The surface that the binder covers on this target, a transglycosylase SLT domain-containing protein from Chloroflexota, is made mostly of loops. One presents two isoleucines, small polar residues and a pair of glycines. Another carries an arginine, a glutamate and a tryptophan in succession.

Target sequence: MIDQVFGAYAPAAKRIATCESSMNPKARNTISIGGSHAEGLFQILYPSTWKGTSQASQSPYNASANIKAAHDIFVRDGHSWREWACQP

The binder is a three-helix minibinder of 94 residues.

Starting sequence: NEKGKLSKEELEKKLEEADKELKEVLEKLSEEQKKKMEEDKLELAKLIKKGQIEINRKKAENGEVAEKDLIEFYEKSLEAMKKLIEKIKKELSQ

Predicted complex (target, then binder):
Amino acid sequence: MIDQVFGAYAPAAKRIATCESSMNPKARNTISIGGSHAEGLFQILYPSTWKGTSQASQSPYNASANIKAAHDIFVRDGHSWREWACQP
Amino acid sequence: NEKGKLSKEELEKKLEEADKELKEVLEKLSEEQKKKMEEDKLELAKLIKKGQIEINRKKAENGEVAEKDLIEFYEKSLEAMKKLIEKIKKELSQ
């Protein structure tokens, strides 16, 4: 799925997901940040950041949805990983 | 002074209180102020994610996470949240 969504950026995206969640689609940060938690493969803040993605109606624990949401963020930031703690 | 350290449960409670306060002060910001604070909010999020990543790594390596390591994670997270709260309050006072 990462290969399909990220194409040429898939190697970098896989490194990010591995570092952020250990490739666990059900990973969740235990600390709330303004009412949101980092959730899923790419540890996207839900609901705050998540609701601004194409996947707003989907669960952040759905692997396919989380990958697509991460791609939305990456593209809108100008093909940048700036929003992740891990870097490629 | 190690005897002044908070328990895991006390830190969890303080984190909940700080998060509630953070949510409240964020809601008071105008849209222009929210744009100003976006980088600071992102910085906090990255710090907390980095801490969780380290906890997860220790669990994977050792099969469990020591309470001491959780306490340290909570303490660092609480400190960072308080710093952002104070920065937002300063912005609101302008």

All structures and binding outcomes here are computed predictions, not measurements. Each step alters the baseline, meaning the best design so far. Residues belong to the binder unless identified as the target's.

## Step 1: Leu15, Asp19 and Lys23

In helix 1, the changes are leucine 15 to proline, aspartate 19 to alanine and lysine 23 to alanine. Leu15 touches target Ile31, Asp19 hydrogen-bonds to target Ser32 and the backbone of target Gly34 and Gly35, and Lys23 rests against target Gly34.

Relative to the baseline, the predicted association weakens, and the changes are dropped. No reliable bound arrangement emerges. Proline may disturb the helix and alanine cannot replace aspartate's hydrogen bonds, but the effects cannot be separated.

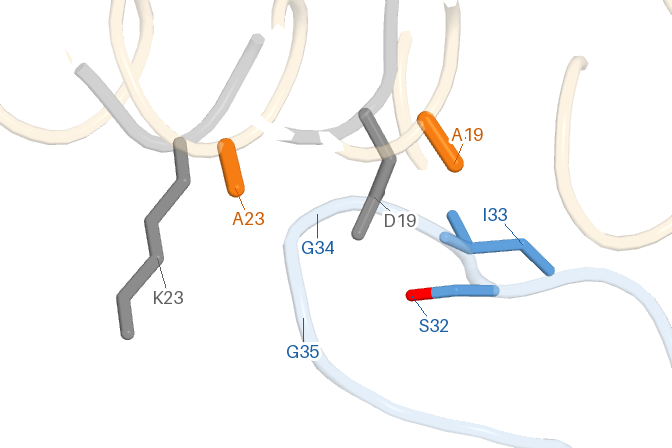
Aspartate 19 to alanine and lysine 23 to alanine, with old side chains gray, new ones orange and target Ser32 through Gly35 blue. These views use one predicted model apiece and draw its polar contacts as dashes; only those that persist from model to model count as bonds in the text.

## Step 2: Glu31 and Ile71

Glutamate 31 to proline in helix 2 accompanies isoleucine 71 to lysine in helix 3. Neither original residue keeps contact with the target.

Modelled engagement is comparable to the baseline, which stands. The replacements also lie outside the interface, which may explain the tolerance.

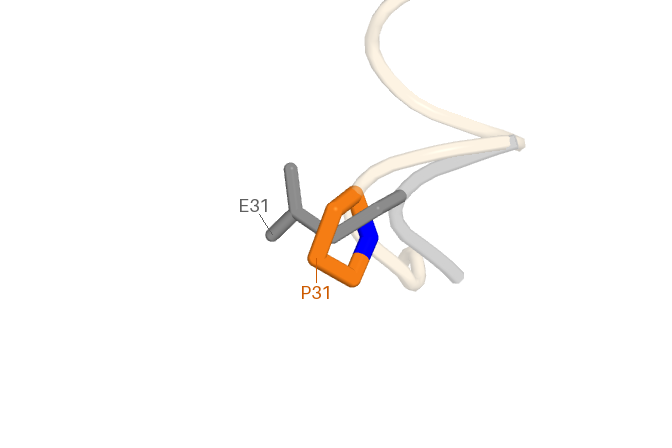
Glutamate 31 to proline, with no target residue near enough to draw.

## Step 3: Ala45

The change is alanine 45 to valine in helix 2, where the alanine only grazes target Ile33 and Leu45.

Predicted binding improves, and Val45 joins the baseline. Valine packs against both hydrophobic side chains, probably filling space that alanine leaves empty. Nearby, Lys49 trades a hydrogen bond to the backbone of target Glu83 for contact with target Gln43.

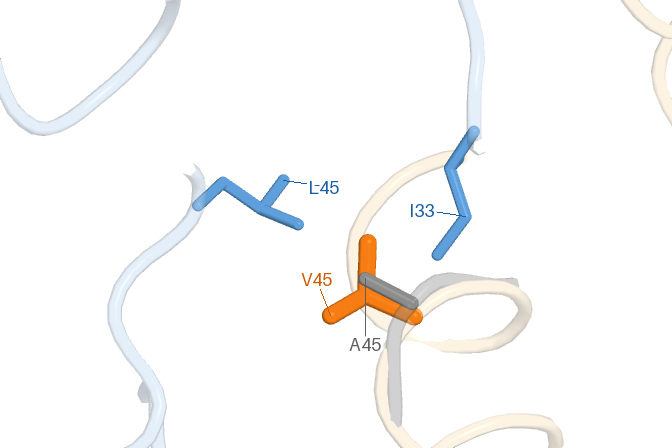
Alanine 45 to valine beside target Ile33 and Leu45.

## Step 4: Val25, Glu39 and Lys41

This step changes valine 25 to leucine, glutamate 39 to aspartate and lysine 41 to tyrosine. Val25, in helix 1, has no lasting target contact. In helix 2, Glu39 forms a salt bridge with target Arg82, and Lys41 brushes target Ser48.

According to the prediction, the variant binds better, and all three changes are kept. Leu25 stays off the interface, Asp39 preserves the bridge, and Tyr41 meets target Leu45. The ring plausibly extends the hydrophobic patch around Val45, although its contribution is not isolated.

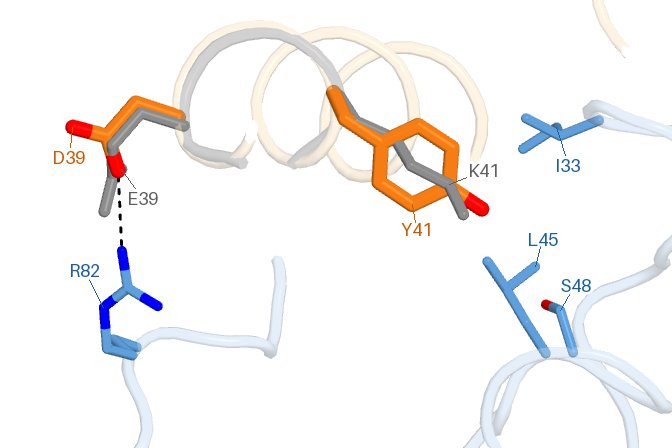
Lysine 41 to tyrosine and glutamate 39 to aspartate, with target Ile33, Leu45, Ser48 and Arg82.

## Step 5: Ile48 and Lys68

Isoleucine 48 to valine is paired with lysine 68 to glutamate. Ile48, in helix 2, lies against target Ile31 and Ile33, and its backbone hydrogen-bonds to target Asn29. Lys68, in helix 3, is outside the interface.

The computed outcome is essentially no change, so the baseline stays. Val48 keeps isoleucine's partners. Leu15 and Tyr74 lose touch with target Ile31 while Leu44 reaches target Ile33, perhaps in compensation.

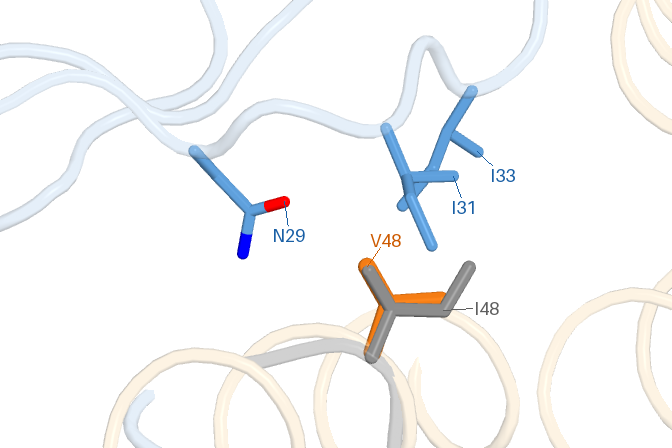
Isoleucine 48 to valine beside target Asn29, Ile31 and Ile33.

## Step 6: Lys23

Lysine 23 to alanine, made alone, shortens a side chain that rests on target Gly34.

The change pushes predicted binding downward and is discarded. Alanine still touches that glycine, so the contacts do not explain the loss. Lysine's length or charge may contribute.

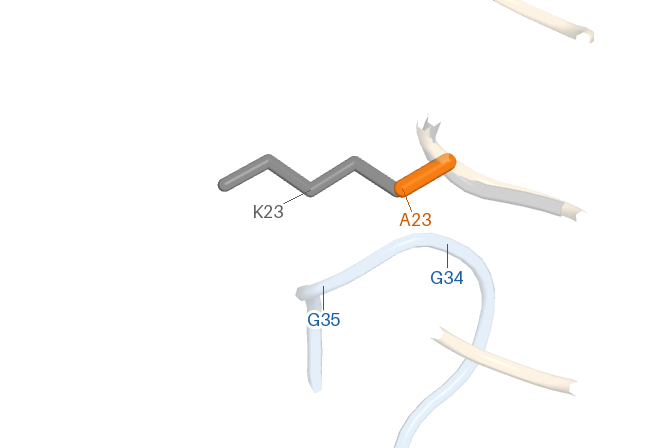
Lysine 23 to alanine beside target Gly34 and Gly35.

## Step 7: Lys23, Ile48 and Asn62

Lysine 23 to alanine and isoleucine 48 to valine, both facing the target's isoleucine-bearing loop, join asparagine 62 to glutamine, away from the interface in helix 2.

The modelled association is weaker than that of the baseline, which is retained. All three positions behave as before in their contacts. Step 6 suggests that losing Lys23 is enough to account for the decline.

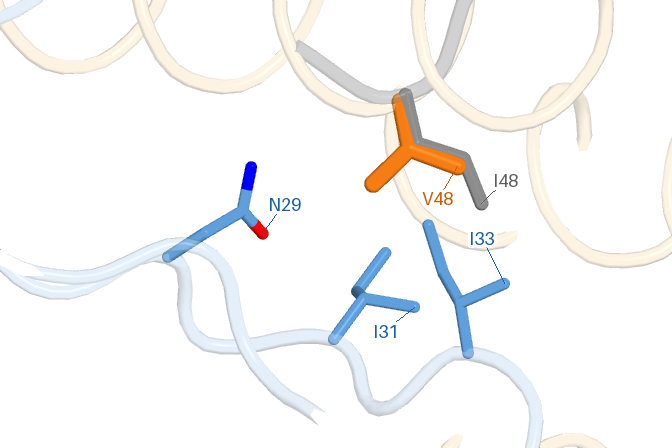
Isoleucine 48 to valine, with target Asn29, Ile31 and Ile33.

## Step 8: Leu22, Gln52 and Phe73

Each helix receives a change: leucine 22 to valine, glutamine 52 to isoleucine and phenylalanine 73 to arginine. Leu22 covers target Ile33 and Gly34, Gln52 touches target Asn29 and hydrogen-bonds to target Thr30, and Phe73 meets target Ile31.

Predicted engagement is greatly reduced, and none is kept. Val22 and Arg73 lose steady contact, while Ile52 touches target Asn29 and Ile31 without hydrogen bonding. Tyr41, Ile48 and Lys49 also lose interactions. The cost probably reflects losing nonpolar cover and polar anchoring together.

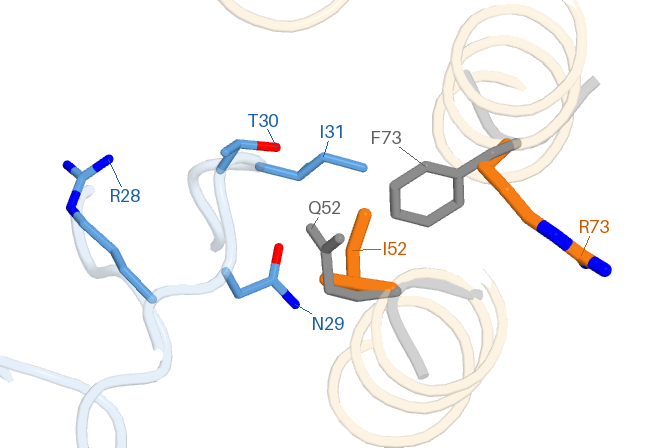
Glutamine 52 to isoleucine and phenylalanine 73 to arginine, with target Arg28 through Ile31.

## Step 9: Ile48

Isoleucine 48 to valine now comes alone, trimming the side chain against target Ile31 and Ile33.

Predicted binding is about unchanged, and the baseline keeps isoleucine. Valine retains the packing and the backbone hydrogen bond to target Asn29, so the extra carbon appears dispensable.

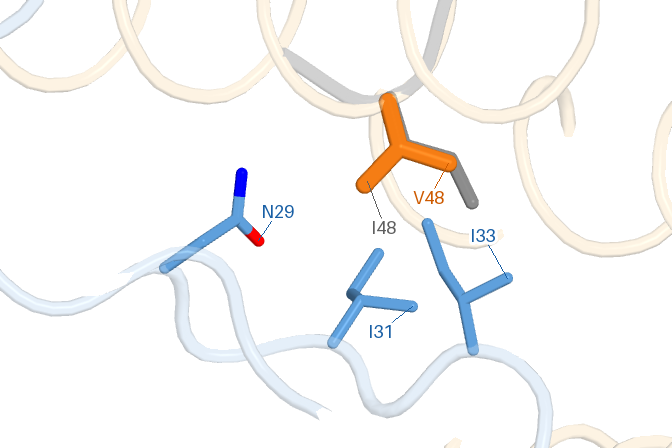
Isoleucine 48 to valine near target Asn29, Ile31 and Ile33.

## Step 10: Asp19, Leu22 and Tyr41

The changes are aspartate 19 to phenylalanine, leucine 22 to methionine and tyrosine 41 to isoleucine. Asp19 hydrogen-bonds along target Ser32 through Gly35, Leu22 lies on the same loop, and Tyr41 touches target Leu45.

The variant is predicted to bind far worse and is set aside. Its placement is too uncertain to assign contacts. One possible cause is that a bulky phenyl ring cannot satisfy the loop's backbone amides as a carboxylate can.

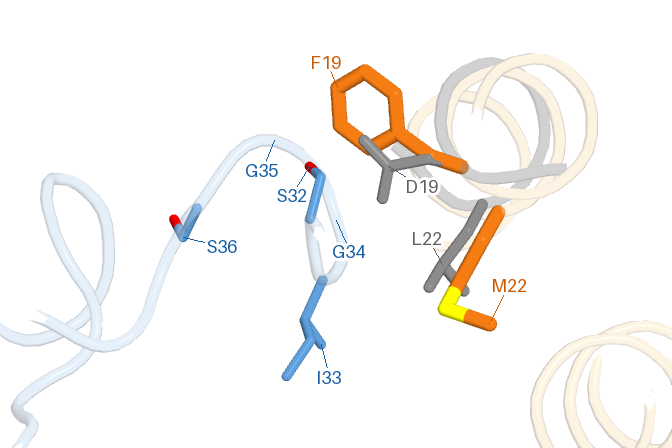
Aspartate 19 to phenylalanine and leucine 22 to methionine, with target Ser32 through Ser36.

## Step 11: Val45, Lys49 and Ile53

Helix 2 receives valine 45 to tryptophan, lysine 49 to serine and isoleucine 53 to leucine. Val45 sits against target Ile33 and Leu45. Lys49 forms a salt bridge with target Glu20, hydrogen-bonds to the backbone of target Gln43 and touches target Ala38 and Ala85. Ile53 skims target Cys19, Glu20 and Cys86.

The computed outcome is a large loss, leaving the baseline in place. No dependable complex is found. Tryptophan may overfill the space that suits valine, though the other changes could share responsibility.

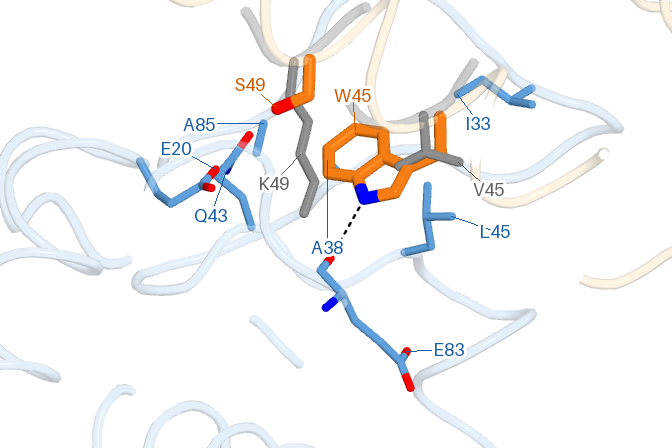
Lysine 49 to serine and valine 45 to tryptophan, with target residues including Glu20, Ile33, Gln43 and Leu45.

## Step 12: Tyr41 and Lys49

Tyrosine 41 to valine and lysine 49 to tyrosine replace the partners of target Leu45 and Glu20, respectively.

The pair drives expected binding sharply downward and is rejected. The binder has no well-defined position. Valine may be too short to reach the leucine, and a rigid ring may fit poorly where flexible lysine lies.

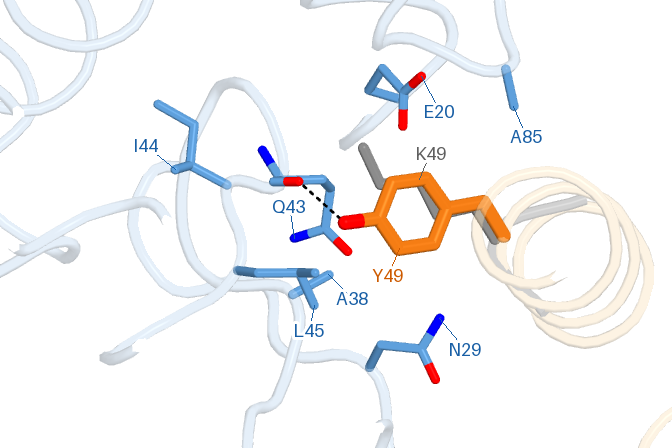
Lysine 49 to tyrosine among target residues including Glu20, Ala38, Gln43 and Ala85.

## Step 13: Asn1 and Ile85

Asparagine 1 to serine, at the amino terminus, accompanies isoleucine 85 to valine in helix 3. Neither site holds on to the target.

The predicted association is scarcely altered, and the baseline remains. Neither replacement gains a contact. Asp19 loses its hydrogen bond to the backbone of target Ile33, apparently at little cost.

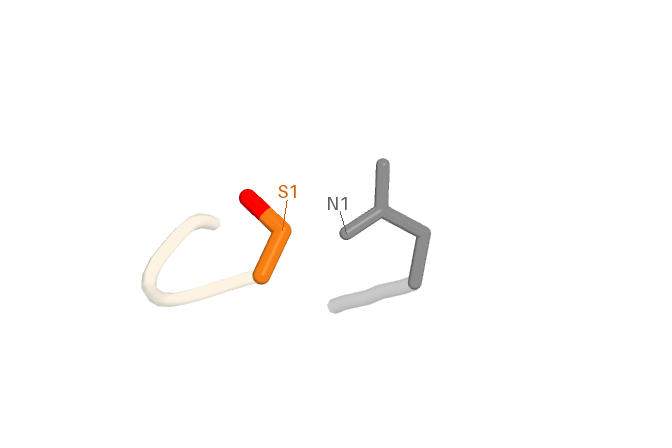
Asparagine 1 to serine, with the old binder overlaid on the new model and no target residue within drawing range.

## Step 14: Ile48, Lys49 and Lys50

This step combines isoleucine 48 to valine, lysine 49 to asparagine and lysine 50 to leucine. Ile48 meets target Ile31 and Ile33, Lys49 bonds to target Glu20 and Gln43, and Lys50 touches target Ala85.

Modelled engagement is comparable to the baseline, so nothing is adopted. Val48 and Leu50 keep their predecessors' contacts. Asn49 hydrogen-bonds to target Asn29 instead, while Leu44 gains target Ile33 and Ile53 gains target Glu20. These interactions may offset the missing salt bridge.

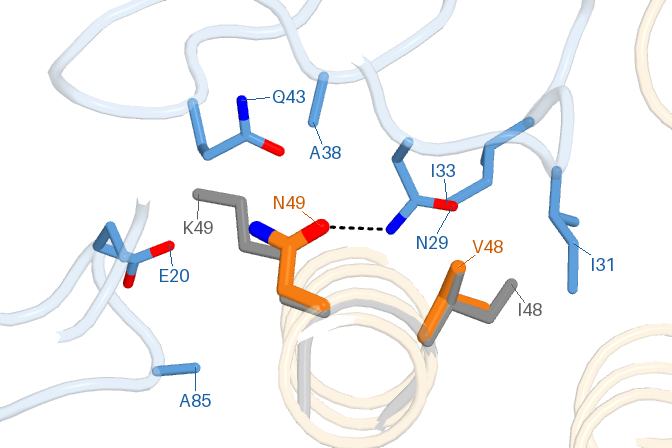
Lysine 49 to asparagine and isoleucine 48 to valine, with target residues including Glu20, Asn29, Ile31 and Ile33.

## Step 15: Lys3 and Ile48

Lysine 3 to phenylalanine joins isoleucine 48 to valine. Lys3 lies off the interface in the amino-terminal loop, whereas Ile48 contacts target Asn29, Ile31 and Ile33.

Predicted binding improves, and both changes enter the baseline. Val48 keeps those contacts, Leu44 gains target Ile33, and Tyr74 leaves target Ile31. Since valine alone is neutral in step 9, the gain points to Phe3. It has no persistent target contact, however, so the mechanism is unclear.

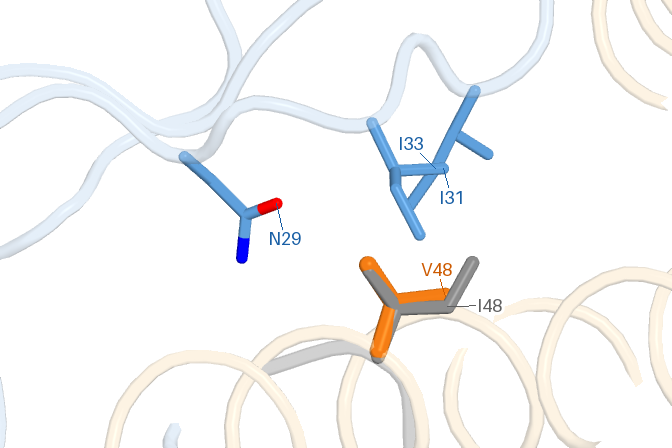
Isoleucine 48 to valine facing target Asn29, Ile31 and Ile33.

## Step 16: Asn1 and Ile71

Asparagine 1 to serine is combined with isoleucine 71 to lysine, both at sites outside the interface.

The prediction has this variant binding better than the baseline, and both changes are carried forward. Neither new residue settles against the target, and each appears earlier in a neutral pair. The contacts leave this gain unexplained.

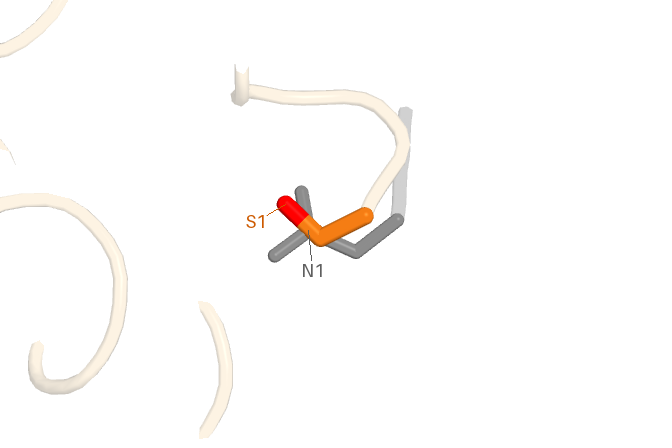
Asparagine 1 to serine, with no target residue close enough to show.

## Step 17: Asp19 and Ile53

The changes are aspartate 19 to leucine and isoleucine 53 to leucine. Asp19 bonds along target Ser32 through Gly35, while Ile53 lightly touches the surface around target Glu20.

The outcome is a large predicted loss, and the baseline stands. The model cannot place the binder with confidence. Leucine resembles aspartate in shape but its side chain accepts no hydrogen bonds, making position 19 a likely cause, although Leu53 is never tested alone.

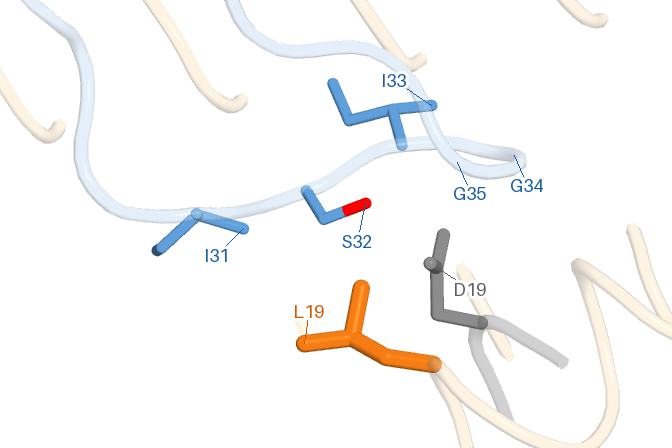
Aspartate 19 to leucine beside target Ile31 through Gly35.

## Step 18: Leu42 and Lys49

In helix 2, leucine 42 to tryptophan accompanies lysine 49 to tyrosine. Leu42 leans on target Glu83, and Lys49 bonds to target Glu20 and Gln43.

Together they send predicted binding steeply downward, and neither is kept. No trustworthy interface results. The two large rings may crowd this face of the helix, and Tyr49 is shared with the loss in step 12.

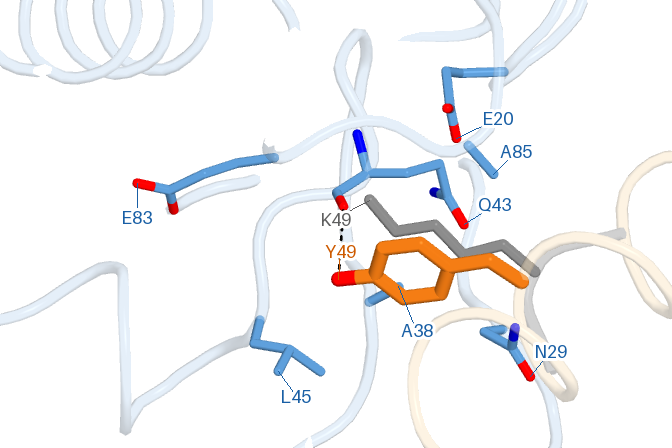
Lysine 49 to tyrosine, with target residues including Glu20, Gln43, Glu83 and Ala85.

## The resulting design

The best design is that of step 16, with a confidently modelled interface and far better predicted binding than the start. It carries Ser1, Phe3, Leu25, Asp39, Tyr41, Val45, Val48 and Lys71.

Final sequence: SEFGKLSKEELEKKLEEADKELKELLEKLSEEQKKKMEDDYLELVKLVKKGQIEINRKKAENGEVAEKDLKEFYEKSLEAMKKLIEKIKKELSQ

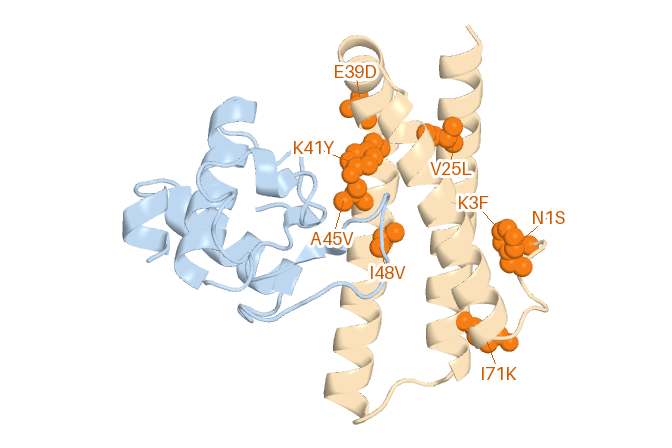
The final complex, with the target pale blue, the binder pale orange and side chains that differ from the start as orange spheres.

The predictions favor hydrophobic cover for target Ile31, Ile33 and Leu45. The clearest evidence is at position 45, where valine outperforms alanine. Position 48 accepts isoleucine or valine, and Leu15, Leu22, Tyr41, Leu44 and Phe73 complete the patch.

Around this patch, they favor polar anchors: Asp19 for the loop from target Ser32 to Gly35, Gln52 for target Thr30 and an acidic residue at position 39 for target Arg82. Position 23 prefers lysine to alanine. Position 49 suits lysine paired with target Glu20, although asparagine is tolerated in one combination.

The predictions disfavor designs with nonpolar residues at position 19, large aromatics at positions 42, 45 or 49, or the joint loss of Leu22, Gln52 and Phe73. These warnings come from combined changes, and the most consistent is to avoid removing the carboxylate that holds the target's glycine-bearing loop.